# Mutating a minibinder against a UspA domain

The surface this binder covers, on a UspA domain-containing protein from Flavobacteriaceae, combines exposed strands and loops with flanking helices rich in acidic side chains. The binder has 67 residues and meets it with helices 1 and 3.

Target sequence: MKKILLPTDFSKNAWNAILYALELFKEEKCTFYLLNAYTPAFYRLDYMLGGPMASAIPDIGVDISLNGLESTSERIKNDHYNPRHTLEILSAFNTLPDEVNEVCQDRDIDLVVMGTQGATGAKEFFLGSNTVHVIKKSPVPVLAVPSGYGFRDIKKVLLPTDYWSKYKSSELAPLLDLVKRFGMDLHVLHALEGHGLTKAQTQNKQHLQKILKTIPNVNFMDNTDEYMPNIVHDYIEKHHIGLVAMMNRKHSFLERLVMKQNVDVVGYHSQIPFLVLPDTSEISK

Starting binder: MSELRRQATEHMIRTSRRLIAEYGPEEFREDLAELDRLIEAGDEEALYRYARALNYKAQAFVLAVRQ

Here is the predicted structure of the unmutated complex.
């Protein structure tokens, strides 16, 4: 039984990510948790003023939230019914990143699936601010789905790496489960700047190769010429990559993407889903 | 506990009580008694955690009744 968290702000982008998740897991017994996090605007004002005003504020936010979640749930049941799937609704007075973190622990969530953009869809940014903050705080993998990206069979997945640090089998397990379930070709891409791998990087590559021995179709590729985002973009297009997987750790490709939120830098026009794997080497305190 | 979290706790208590009263006052009798105990005990963290769990439980009950 997979437990999947689906944050929604009721936008078209959120709905597209929901549809993507339903199709991705259509053959699997799942519980899907539809989450809407809300914070009334006057709540922040009352906090700043230090008054008791919030205790007298009408609770219309929870009603709006529950109505939207019920409407979304009905839409799924009417148009995307699956006897393998159970739906649950979560309405929360909280910020989205904080609530995602709490729900992931409370419900033993396996995966978060959400859109890369919210309702505004600002095109100069690869990721909406909520998506960035969810990725930073999530204790579980996050699958980010581009606006308008419909589900299609994932034949090839790309893992960009610099071999800077050692992977754990447990950190890769969510990715490897998908690779095995869909029979994907796994591509491991390293962008070299200048010379070849150091001794430490070579040892880390060899360790990764041992972890990946159970995967039938693994390709290790090195590239010496370019800035990493350009190499990843070109590789995605040339090889028809359907999913990019990244580790959430310092000095990673993901850290560079998050810090350089610019469509020209991250190859916005080639948008495909990406999976962020949490760094479990340092347990959050 | 932050003032933000205290206000969230009050909101969850109020909305939980409203939902329970409308849809399932008998089903949640013991849950509300425990809520009252925690309010009087003054342990803000324990109250936050319980109020949060109760709020989600009440929501699930309401949605099940509406179907």

Every structure and binding outcome here is a computed prediction, with no experimental measurement behind it. Each step mutates the reference, meaning the best design so far, and is judged against it.

## Step 1: Y56I

The binder's Y56, on helix 3, rests against target L90 and hydrogen-bonds to E99. With Y56I, predicted affinity is severely compromised. No reliable binding pose emerges. Isoleucine lacks tyrosine's reach and hydroxyl, both of which may matter here.

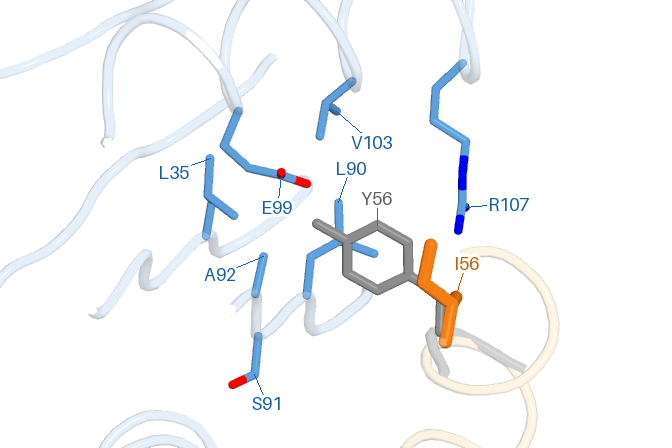
Y56I near target L90 and E99, with the old side chain gray, the new one orange and target residues blue. Only one of the repeated predictions is pictured each time, with dashes for its possible hydrogen bonds; a bond that most other predictions lack is treated as absent in the text.

## Step 2: R49E

R49, on binder helix 3, forms a salt bridge with target E102. R49E appears highly detrimental to predicted binding. The glutamate finds no lasting partner, and its negative charge is probably unwelcome beside this acidic helix.

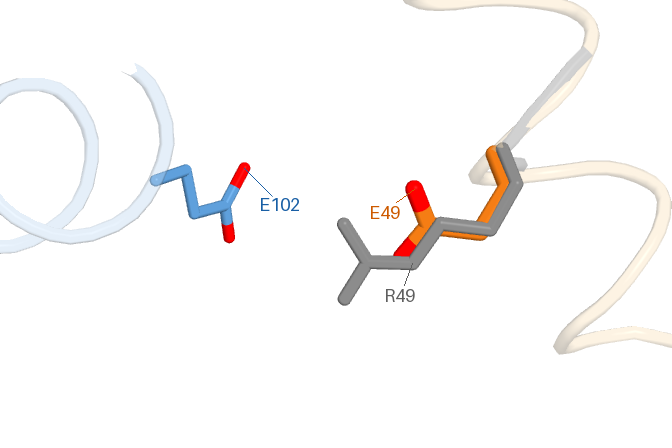
R49E beside target E102.

## Step 3: N55R

N55, on binder helix 3, only grazes target S91. The predicted outcome for N55R is a loss against the reference. Arginine hydrogen-bonds to target Y38 and leans on V62, but binder L4 stops packing against Y43. The longer side chain may disturb how helix 1 sits.

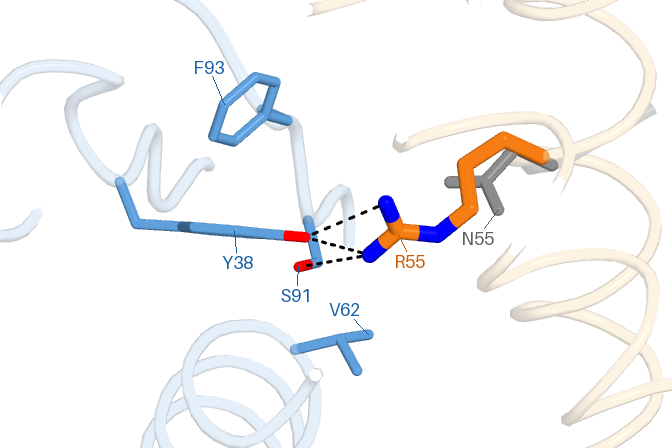
N55R among target Y38, V62, S91 and F93.

## Step 4: Y56M

Methionine now replaces the binder tyrosine that spans target L90 and E99. The Y56M variant's predicted affinity sinks far below the reference. M56 merely brushes target S91, A92 and E99. As with isoleucine, hydrophobicity alone seems a poor substitute for a ring carrying a hydrogen-bond donor.

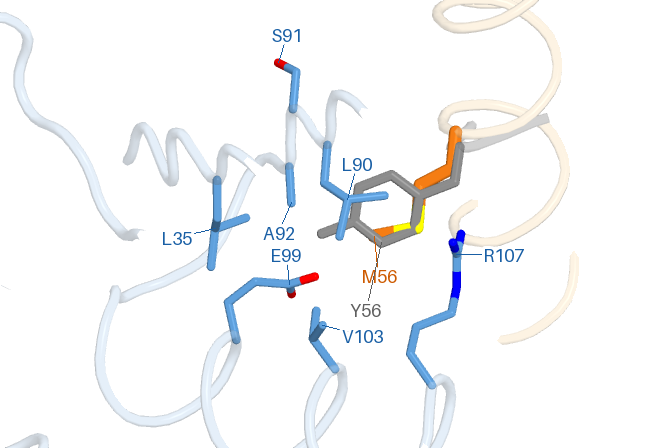
Y56M near target L90, S91, A92 and E99.

## Step 5: R66L

R66, at the end of binder helix 3, lies against target E70 and forms a salt bridge with it. For R66L, modelled affinity declines. Leucine keeps no stable contact, binder L63 leaves E70, and binder R14 loses its hydrogen bond to the target backbone. The charge pair probably helps secure this end of the helix.

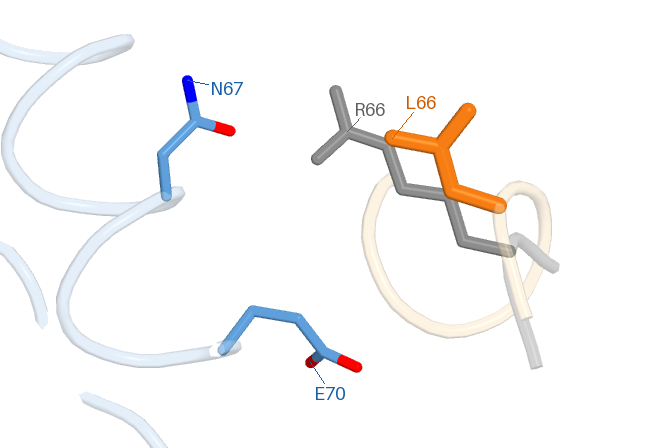
R66L beside target N67 and E70.

## Step 6: R52H

R52, on binder helix 3, makes salt bridges with target E99, E102 and D106. Binding-wise, R52H is predicted to be badly impaired. The complex has no dependable pose. Histidine is shorter and mostly neutral, so it likely cannot satisfy this acidic cluster.

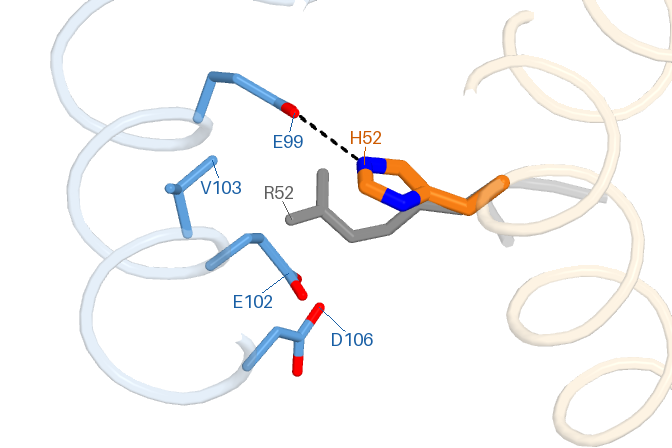
R52H facing target E99, E102 and D106.

## Step 7: R18K

R18, on binder helix 1, pairs with target D63 in a salt bridge. Predicted affinity for R18K is heavily compromised. Although the charge is kept, the binder's placement becomes uncertain. Arginine's broad, forked tip may grip the carboxylate better, but there is no trustworthy pose to confirm that.

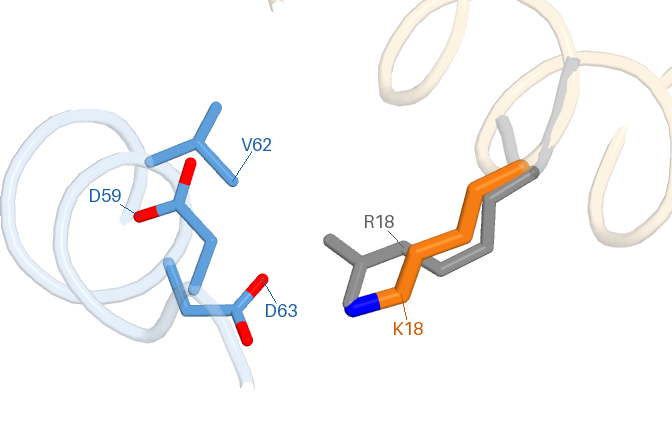
R18K near target D59, V62 and D63.

## Step 8: Q7E+T15L

On binder helix 1, Q7 lies against target Y43, and T15 against D59 and V62. Q7E+T15L appears strongly detrimental to modelled binding. E7 only skims target R44, L15 keeps V62 but not D59, and binder R14 loses its hydrogen bond to the backbone of target I57. Weaker packing may be responsible, but neither mutation can be singled out.

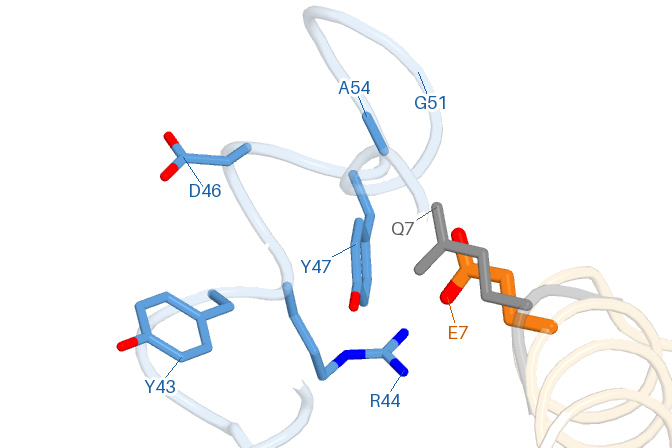
Q7E near target Y43, R44 and Y47.

## Step 9: L4F+R14M

Also on helix 1, binder L4 packs against target Y43, with a backbone hydrogen bond to it. R14 packs and forms a salt bridge with target D59, and hydrogen-bonds to the I57 backbone. The predicted outcome for L4F+R14M is a gain, making it the new reference.

F4 switches to target F93, N94 and T95, while M14 hardly reaches D59 and binder T15 stops packing there. Aromatic packing on the F93 loop could outweigh the lost polar contacts, though the credit belongs to the pair.

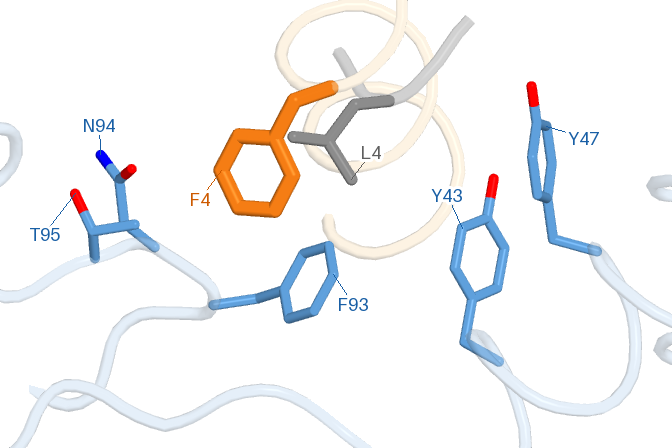
L4F among target Y43, F93, N94 and T95.

## Step 10: A8R

A8, a helical turn from binder F4, touches target F93. The A8R variant's predicted affinity rises above the reference, so it is carried forward with L4F+R14M.

Arginine still packs on F93, hydrogen-bonds to its backbone, touches N94 and forms a salt bridge with target E99. Binder F4 gives up N94 and T95, while binder L19 gains target L66. Arginine probably suits this spot because its stem can follow the loop while its charged tip reaches the acidic helix.

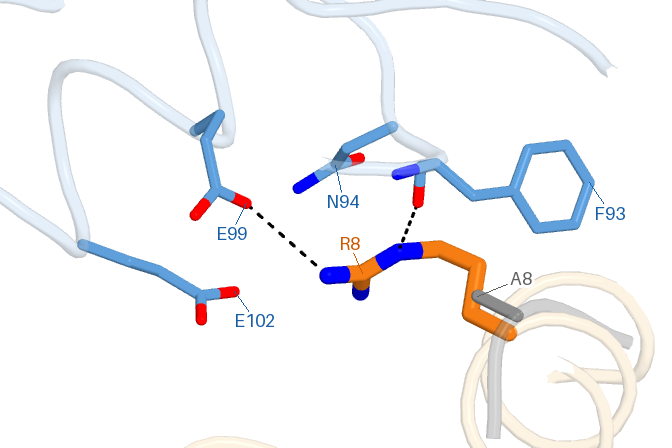
A8R near target F93, N94 and E99.

## Step 11: L63I

L63, on binder helix 3, sits against target E70 and I89. For L63I, predicted affinity holds roughly steady, and the reference keeps leucine. Isoleucine touches the same partners, suggesting that either shape fits. Elsewhere, binder F4 regains target T95 and binder L19 loses L66.

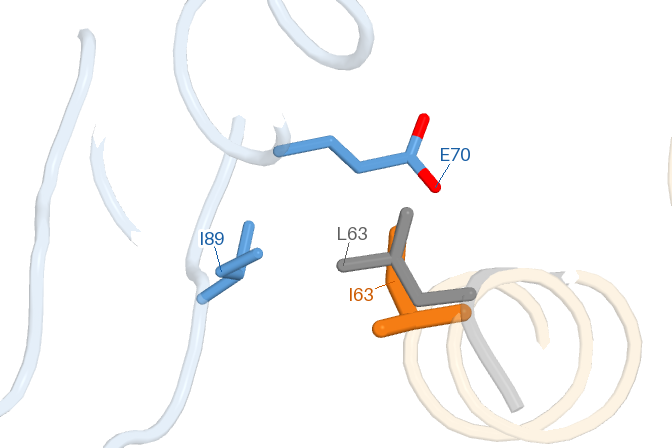
L63I beside target E70 and I89.

## Step 12: R52F

Phenylalanine replaces the binder arginine that bridges target E99, E102 and D106. Binding-wise, R52F is expected to be greatly impaired. The ring lies against E102 and D106, but the salt bridges vanish. Binder Y56 gains target V103, and binder H11 stops packing on D59. Together with R52H, this suggests that packing cannot replace positive charge here.

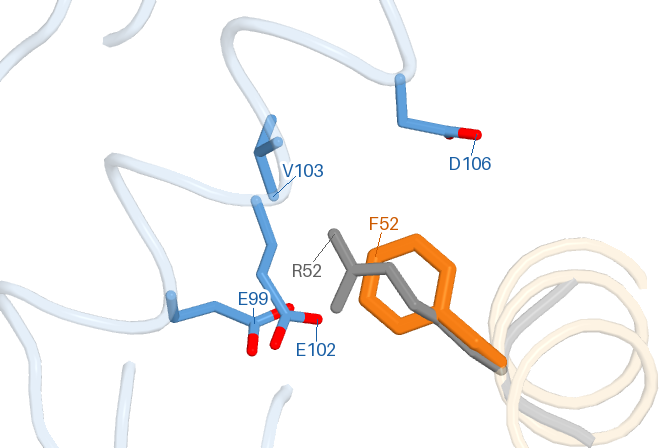
R52F facing target E99, E102 and D106.

## Step 13: Y56S+R66Y

In the reference, binder Y56 contacts target L90 and E99, while R66 hydrogen-bonds to target N67 and pairs with E70. Predicted affinity for Y56S+R66Y is sharply compromised. The pose shifts, leaving S56 faintly touching target L90 and R107, and Y66 grazing E70. Serine has a hydroxyl but little reach, and tyrosine lacks arginine's charge, so either or both could be responsible.

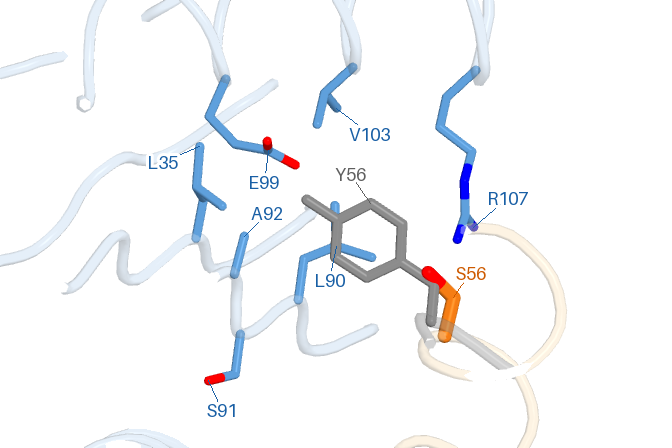
Y56S near target L90, E99 and R107.

## Step 14: Y48W+R66M

On binder helix 3, Y48 hydrogen-bonds to target E102, and R66 engages N67 and E70. Y48W+R66M appears very detrimental to predicted binding. W48 scarcely meets E102, and M66 rests on E70 without a salt bridge. Losing these polar contacts is a plausible cause, though each mutation's share is unknown.

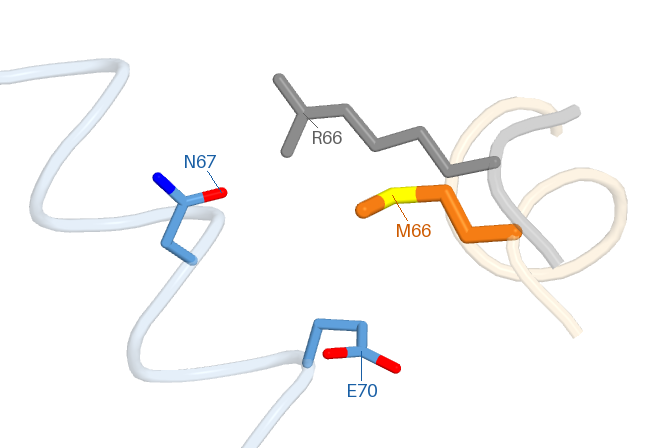
R66M beside target N67 and E70.

## The best design: L4F+A8R+R14M

The best design is predicted to bind far better than the start, with a confidently modelled interface.

Final binder: MSEFRRQRTEHMIMTSRRLIAEYGPEEFREDLAELDRLIEAGDEEALYRYARALNYKAQAFVLAVRQ

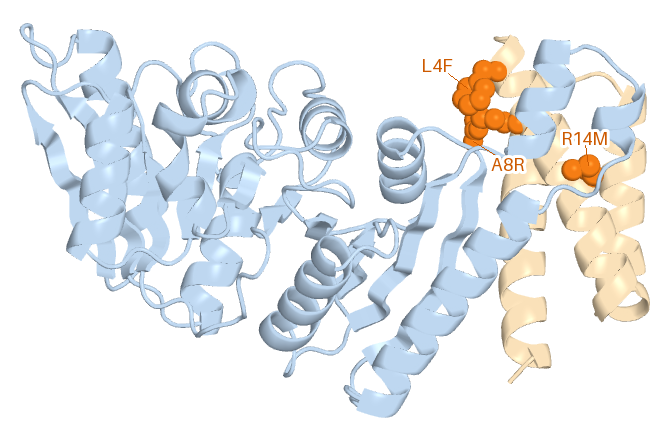
The whole final complex, with the target pale blue, the binder pale orange and side chains that differ from the start as orange spheres.

## What this target wants

The predictions favor positive charge facing the target's acidic helices. Binder R52 serves E99, E102 and D106, R8 reaches E99 while gripping the F93 loop, R18 meets D63, and R66 meets E70.

They also favor tyrosine at binder position 56, which joins packing on target L90 to a hydrogen bond with E99. F4 on target F93 is supported only together with M14, and position 63 accepts leucine or isoleucine. Binder H11 against target Y38, D59 and F93, and Q59 against L66 and S91, also carry the modelled interface but go untested. Q7, T15 and Y48 contribute contacts too, though they are mutated only in pairs.

The predictions argue against neutral replacements for binder R52 or R66, aliphatic ones for Y56, glutamate at 49 and lysine at 18. They also disfavor arginine at 55, where new local contacts still come with weaker predicted binding.